# Designing a minibinder for the Pseudomonas bacillibactin transport regulator

This site on the bacillibactin transport regulator from Pseudomonas poses a problem of mixed chemistry. Its helices and loops place nonpolar side chains among arginines, glutamates and amides, and any polar group that a binder covers must give up some of its water.

Target sequence: MARLEQYAPRLSATGGLCPRRERIAKQLILANLGESLSIAELAQACALSRSHFSRAFKCSTGVSPQEWIRNQRILRAKELITGSSLSLTQISLECGFCDQAHFCHMFTRSEGVNPMTWRNHHSRSKPEVIAA

Starting binder, 69 residues: MSEIGKKIIELFKGKDAERAIEIKKEKGLHKKVLDELEDPGLIVKLRKAMKSREDFIKVLRYLLKAEDQ

A model of the two together, with the target as the first chain:
Amino acid sequence: MARLEQYAPRLSATGGLCPRRERIAKQLILANLGESLSIAELAQACALSRSHFSRAFKCSTGVSPQEWIRNQRILRAKELITGSSLSLTQISLECGFCDQAHFCHMFTRSEGVNPMTWRNHHSRSKPEVIAA
Amino acid sequence: MSEIGKKIIELFKGKDAERAIEIKKEKGLHKKVLDELEDPGLIVKLRKAMKSREDFIKVLRYLLKAEDQ
């Protein structure tokens, strides 16, 4: 029986990104969270059209590239909140959000509480350790 | 980061895509660059070291297309 391996070089057999392209795409996103790295640039790196890249990425990861990027930006924001005393304005800029209001909205949708409340519960010098 | 990764950064520092691709060919840096780029530390450093982010993306595209062959 003929193998199809040599006929699908850029995509996996299931229509997702091949493992190397998936790993590199994720690393490119993580390396550029605080900057504008467009979906078109990610697709160019993978030698795919923008529409094909987005579909393959979602097939491989379960979410669109845009959603995956947003989720990673929120995770980085949580790390900065617990690991620093940066202002919310500084954190929003470091994580690549267009402004603090947008950051707060997206963070609240993700975490259920605004970033300042979240900080009060999770900072490294958090006083609630003594509340019991 | 590996010693190969450090050499790659040094060779590509300040280079545009066309020059980096020529250097890769001249030095016989076959698959090694791609294997190293799966290291998150290298990908960040190389992206910042090259002439521009756009040049880094072009090099990456070239390398991934070459592997498909």
């Amino acid at each position: 029986m003929a193998r199809l391996e040599q006929y699908a070089p850029r995509l996996s057999a299931t229509g997702g990104l091949c493992p190397r392209r998936e790993r590199i795409a994720k690393q490119l996103i993580l390396a550029n969270l605080g900057e504008s790295l467009s979906i078109a640039e990610l697709a160019q790196a993978c030698a795919l059209s923008r529409s094909h890249f987005s579909r393959a990425f979602k097939c491989s990861t379960g979410v669109s590239p845009q959603e995956w990027i947003r989720n990673q930006r929120i995770l980085r924001a949580k790390e900065l909140i617990t690991g620093s005393s940066l202002s919310l304005t500084q954190i929003s800029l470091e994580c690549g959000f267009c402004d603090q209001a947008h950051f707060c909205h997206m963070f609240t949708r993700s975490e259920g509480v605004n970033p300042m409340t979240w900080r009060n519960h999770h900072s490294r010098s958090k006083p609630e350790v003594i509340a019991a | 980061m590996s010693e190969i990764g450090k050499k790659i950064i040094e060779l590509f520092k300040g280079k545009d895509a066309e020059r980096a691709i020529e250097i890769k060919k001249e030095k016989g840096l076959h698959k090694k660059v791609l294997d190293e780029l799966e290291d998150p530390g290298l990908i960040v450093k190389l992206r910042k070291a090259m002439k521009s982010r756009e040049d880094f993306i072009k090099v990456l595209r070239y390398l991934l297309k070459a592997e498909d062959q």

All structures and outcomes here are model predictions, not experimental results. Each step makes one or more substitutions in the current lead, the best binder so far, and is judged against it.

## The polar edges

Q: Is complex formation favoured or disfavoured by Arg47→Met?

A: Favoured, in the prediction. Binder Arg47, on helix 4, packs against and hydrogen-bonds to target Asn32 and forms a salt bridge with target Glu35. Methionine keeps only the packing, so the contacts do not explain the gain. Met47 is carried forward.

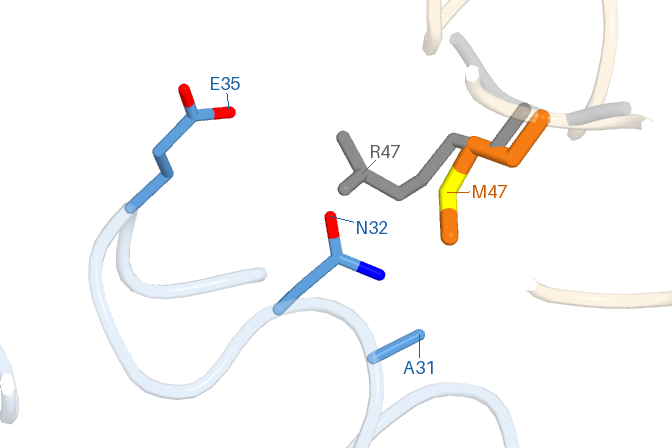
Arg47→Met, with the old side chain gray, the new one orange, and target Ala31, Asn32 and Glu35 blue. Only one of the repeated predictions is pictured each time, with dashes for its possible hydrogen bonds; some don't hold up in repeat predictions, and the text doesn't count them.

Q: Does Asp35→Ser affect binding?

A: It doesn't appear to in the model, and the lead stands. Binder Asp35, on helix 3, forms a salt bridge with target Arg20, which serine only grazes. The bridge may be dispensable because other binder carboxylates also reach that arginine.

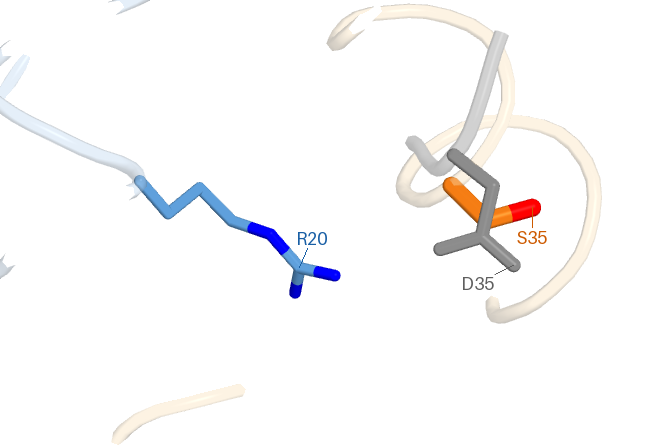
Asp35→Ser beside target Arg20.

Q: What happens to binding with Asp68→Thr?

A: Predicted binding stays put, as does the lead. Binder Asp68, on helix 5, pairs with target Arg10 and Arg21, whereas threonine makes no lasting contact. These salt bridges seem to add little.

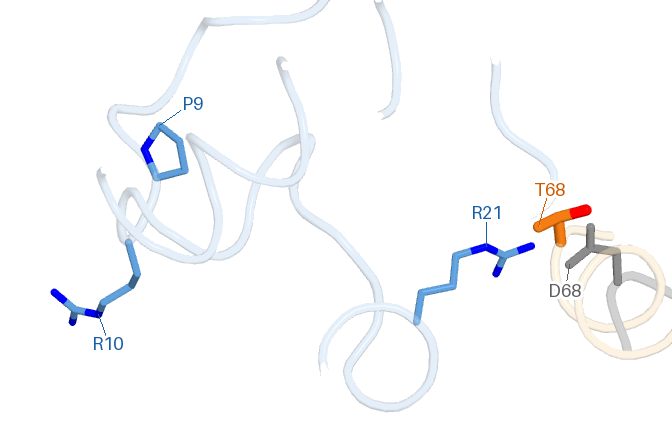
Asp68→Thr with target Pro9, Arg10 and Arg21.

## The helical face around target Arg20, Ile24 and Leu28

Q: Does Asp35→His + Phe56→Arg outperform the current lead?

A: No, it is predicted to underperform by a wide margin and is dropped. In the lead, binder Asp35 pairs with target Arg20, and binder Phe56, on helix 5, brushes target Leu28. The variant cannot be placed reliably on the target, and this step alone cannot separate the substitutions.

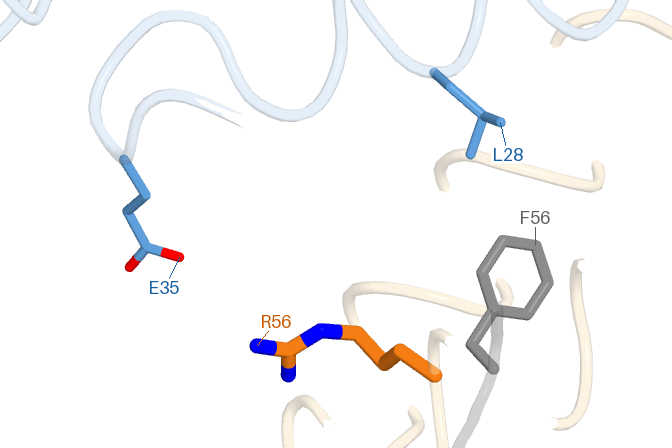
Phe56→Arg near target Leu28 and Glu35, with the variant laid onto the earlier design's pose.

Q: Say we make Phe56→Arg alone. Gain, loss or no real change?

A: A large predicted loss, so this substitution is enough to account for the previous result. Light contact with target Leu28 gives way to an uncertain binding arrangement. The ring may support the binder's own fold, or a charge may be unwelcome beside leucine. The lead keeps Phe56.

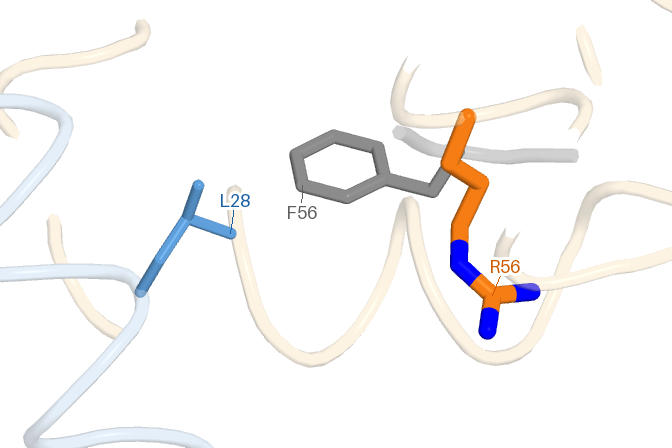
Phe56→Arg beside target Leu28.

Q: Does Leu60→Glu help or harm binding?

A: It harms predicted binding severely. Binder Leu60, on helix 5, rests against target Ile24, Leu28 and Ala45, while the glutamate variant finds no dependable position. Burying a carboxylate in this nonpolar patch probably costs hydration with no opposite charge to compensate. Leucine stays.

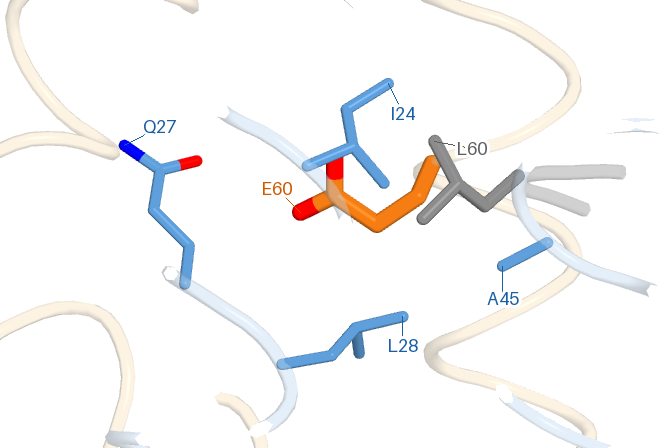
Leu60→Glu with target Ile24, Gln27, Leu28 and Ala45.

Q: Is complex formation favoured or disfavoured by Leu64→Lys?

A: Strongly disfavoured in the model, so the lead is unchanged. A turn further along helix 5, binder Leu64 lies against target Arg20, Arg21 and Ile24, with a backbone hydrogen bond to Arg21. The lysine variant yields no trustworthy complex, plausibly because the arginines repel its positive charge.

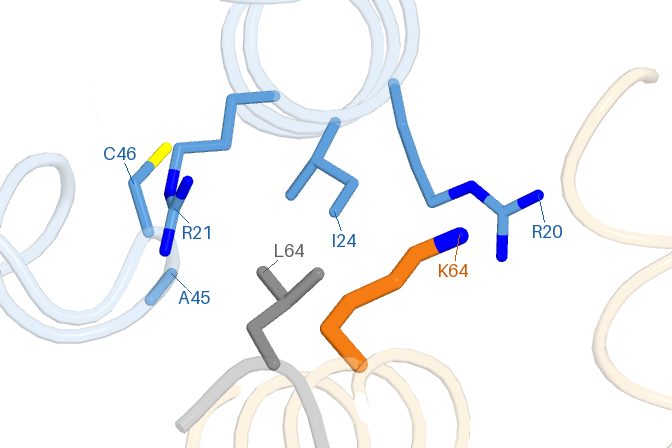
Leu64→Lys with target Arg20, Arg21 and Ile24.

Q: Does Leu34→Tyr affect binding?

A: Not appreciably, by prediction, and it is not kept. Binder Leu34, on helix 3, touches target Arg20 and hydrogen-bonds to it through the backbone. Tyrosine keeps both contacts and adds a hydrogen bond, but binder Asp35 and Leu64 lose their contacts with that arginine. The changes may cancel.

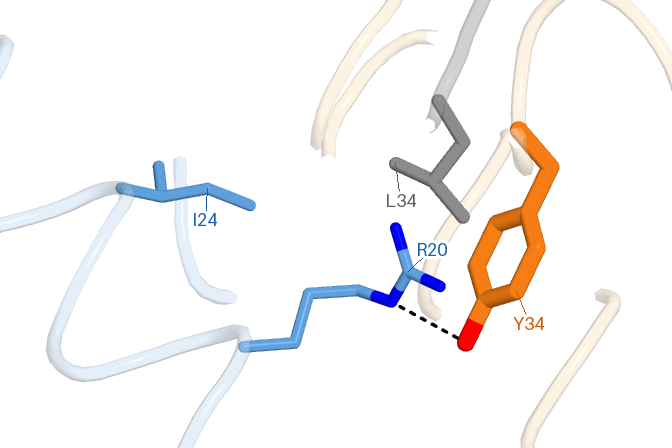
Leu34→Tyr with target Arg20 and Ile24.

## The target surface from Asn32 to Ala47

Q: What happens to binding with Arg61→Asn?

A: Predicted binding increases greatly. Binder Arg61, on helix 5, leans on target Gln44 and Ala45. Asparagine instead hydrogen-bonds to the backbone of target Gln44 and packs against target Ala47. Nearby, binder Leu64 gains target Cys46, while binder Leu60 loses target Ile24. A short polar side chain seems well suited to reaching the target backbone here. Asn61 joins the lead.

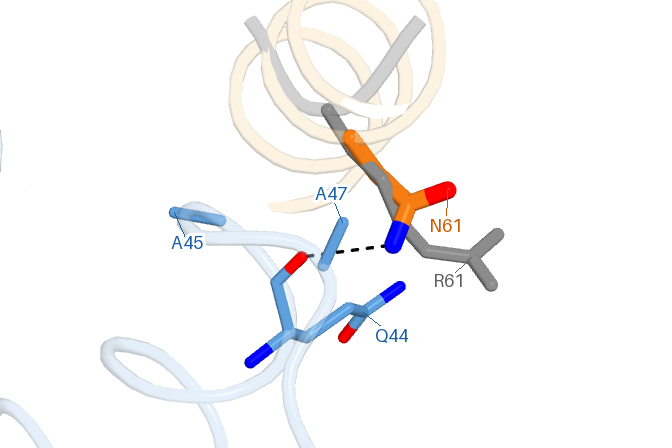
Arg61→Asn with target Gln44, Ala45 and Ala47.

Q: Does Arg53→Tyr + Asp68→Glu outperform the current lead?

A: No, its computed performance is far poorer, and it is dropped. Binder Arg53, on helix 5, forms salt bridges with target Glu35 and Glu41, hydrogen-bonds to target Asn32 and the Ser36 backbone, and touches target Leu37. Tyrosine merely rests against target Glu41. Binder Glu68 preserves the salt bridge to target Arg21 but loses packing with target Pro9 and Arg10. Losing the arginine's network is the likelier cause, though neither substitution is isolated.

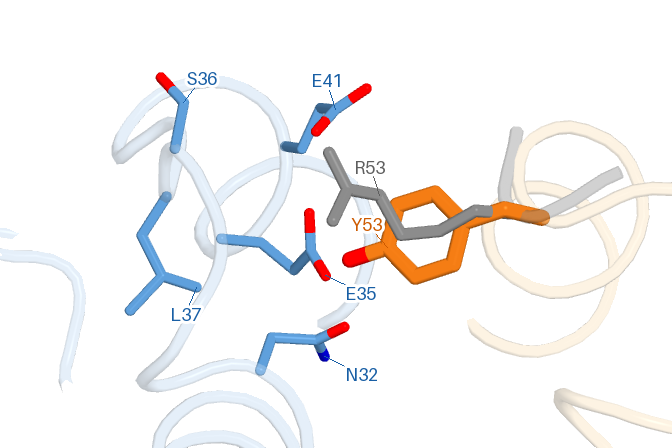
Arg53→Tyr with target Asn32, Glu35, Ser36, Leu37 and Glu41.

Q: Say we introduce Arg53→Phe. Gain, loss or no real change?

A: A predicted loss. Phenylalanine packs against target Leu37 and Glu41 but cannot replace arginine's salt bridges and hydrogen bonds. This acidic region appears to prefer a positively charged donor, and the lead keeps Arg53.

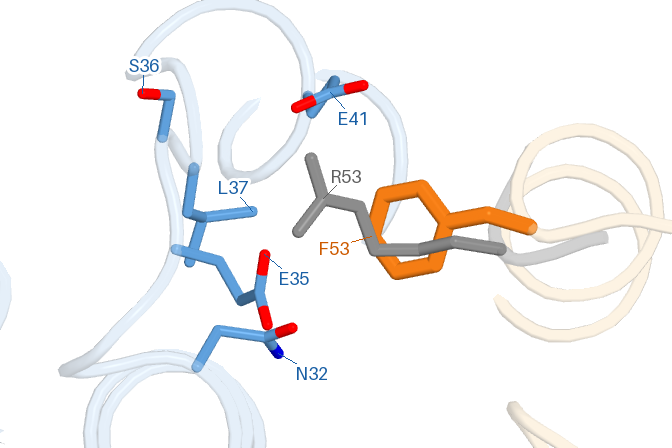
Arg53→Phe with target Asn32, Glu35, Ser36, Leu37 and Glu41.

## Across the target's helices

Q: Does Leu64→Phe help or harm binding?

A: It helps, according to the model. Both side chains contact target Arg20, Arg21, Ile24 and Cys46, and the backbone hydrogen bond to Arg21 disappears. The broader ring may cover the same surface more fully, although the contacts alone do not explain the gain. Phe64 is carried forward.

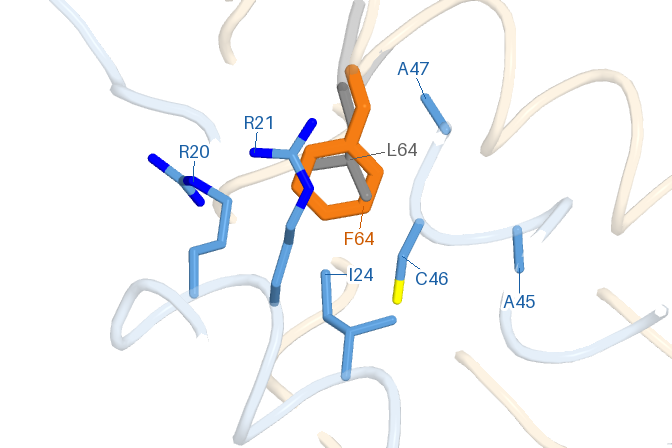
Leu64→Phe with target Arg20, Arg21, Ile24 and Cys46.

Q: Is complex formation favoured or disfavoured by Ile43→Phe + Asn61→Ser?

A: Favoured, as computed, and both enter the lead. On helix 4, binder Ile43 touches only target Gln27, whereas phenylalanine also reaches target Ile24, Leu28 and Ala31. Binder Ser61 retains the hydrogen bond to the backbone of target Gln44 and adds a backbone-to-backbone bond with target Ala45. Wider nonpolar coverage, closer backbone pairing or both could be responsible.

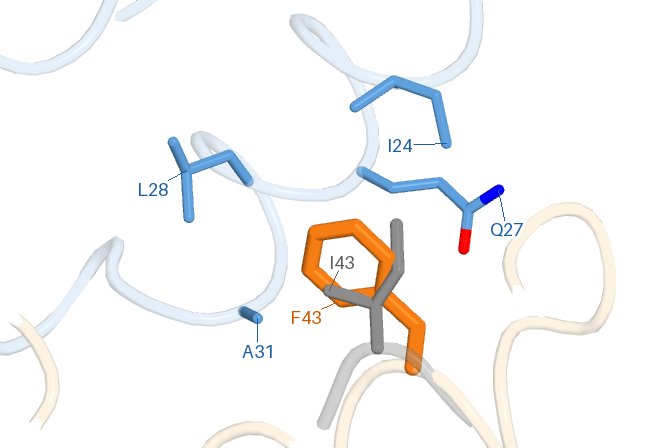
Ile43→Phe with target Ile24, Gln27, Leu28 and Ala31.

Q: Does Leu34→Phe + Lys65→Gln affect binding?

A: It seems to: modelled binding weakens, and neither is kept. Binder Phe34 still touches target Arg20 and reaches target Ile24, but loses the backbone hydrogen bond to that arginine. On helix 5, binder Gln65 scarcely meets target Ala47, where lysine packs. Binder Phe43 also loses target Ile24, and binder Glu38 its salt bridge to target Arg20. The new ring may crowd its neighbours, but either substitution could contribute.

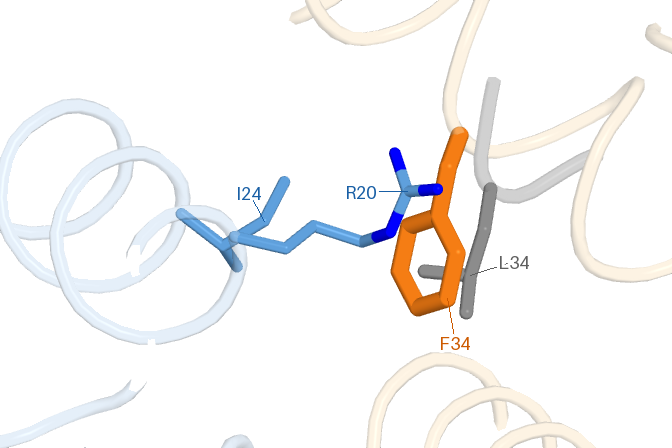
Leu34→Phe with target Arg20 and Ile24.

Q: What happens to binding with Phe43→Val + Ser61→Val?

A: Predicted binding decreases sharply, so the lead stands. Binder Val43 retains target Gln27 and Leu28 but falls short of Ile24 and Ala31. Binder Val61 touches target Gln44 without serine's hydrogen bonds to the target backbone. Reduced coverage and lost bonding are both plausible causes, and their shares are unknown.

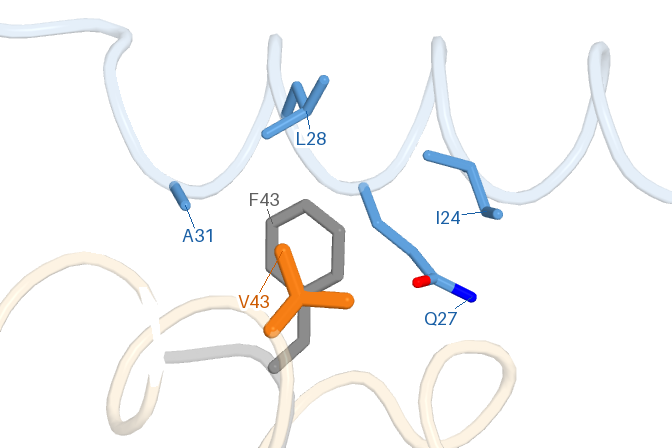
Phe43→Val with target Ile24, Gln27, Leu28 and Ala31.

Q: Does Phe64→Asn outperform the current lead?

A: No, predicted performance is on par, and phenylalanine stays. Asparagine keeps the packing with target Arg21 and Cys46, gives up target Ile24, and hydrogen-bonds to target Arg20 and the Ala45 backbone. Salt bridges to target Arg20 also shift, from binder Asp35 and Glu38 to binder Asp68. Polar bonds apparently make up for the ring, so this position need not be hydrophobic.

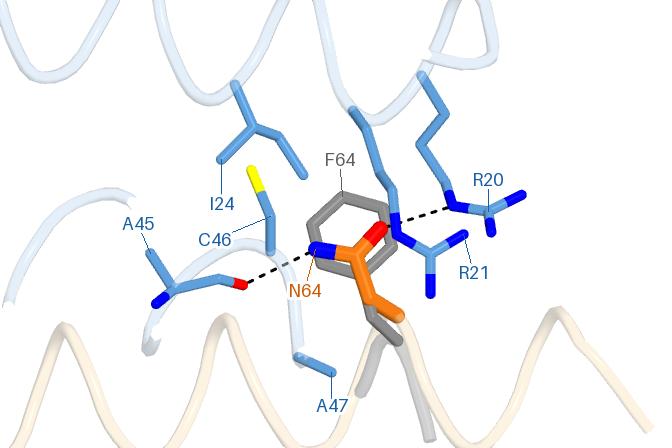
Phe64→Asn with target Arg20, Arg21, Ile24, Ala45 and Cys46.

## The acidic loop and its surroundings

Q: Say we make Arg53→Glu + Lys58→Thr. Gain, loss or no real change?

A: A computed loss, and the pair is dropped. Binder Glu53 forfeits arginine's polar network and puts a negative charge near target Glu35. At binder position 58, also on helix 5, lysine and threonine both just skim target Gln44. The charge reversal is the more probable cause, though it is not tested alone.

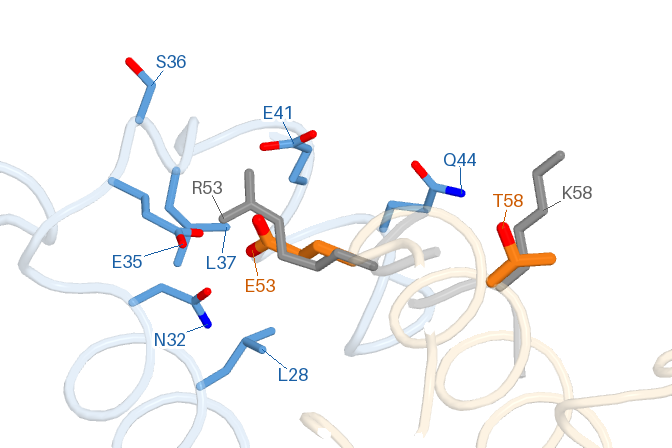
Arg53→Glu + Lys58→Thr with target Asn32, Glu35, Ser36, Glu41 and Gln44.

## The whole interface

The best design carries Ile43→Phe + Arg47→Met + Arg61→Ser + Leu64→Phe. It is predicted to bind far better than the start, with a confidently modelled interface.

Final sequence: MSEIGKKIIELFKGKDAERAIEIKKEKGLHKKVLDELEDPGLFVKLMKAMKSREDFIKVLSYLFKAEDQ

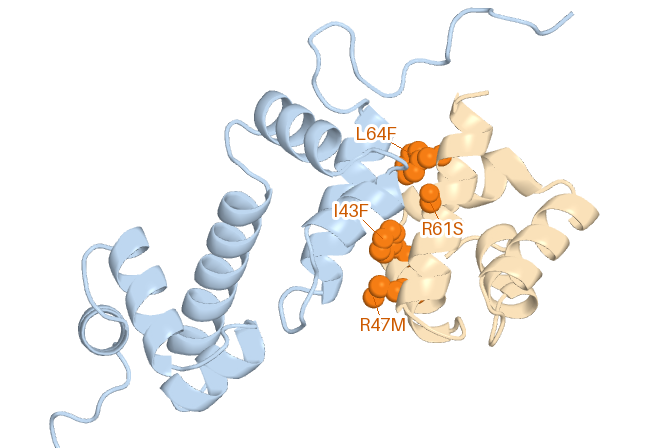
The final complex, with the target pale blue, the binder pale orange and side chains that differ from the start as orange spheres.

The predictions favour a nonpolar centre, with binder Leu60 and probably a large side chain at 43 covering the patch around target Ile24, Leu28 and Ala45. Binder Phe56 is worth retaining despite its slight contact, and methionine is preferred to arginine at 47.

Around that centre, they favour arginine at binder position 53, facing target Glu35 and Glu41, and a short polar residue at 61, such as asparagine or serine, that bonds to the target backbone. Binder position 64 does best uncharged, with either an aromatic ring or a hydrogen-bonding amide. The salt bridges from binder Asp35 and Asp68 each appear dispensable.

The predictions weigh against a positive charge at binder positions 56 or 64, a negative charge at 60, aromatic or acidic replacements at 53, and valines at 43 and 61 together.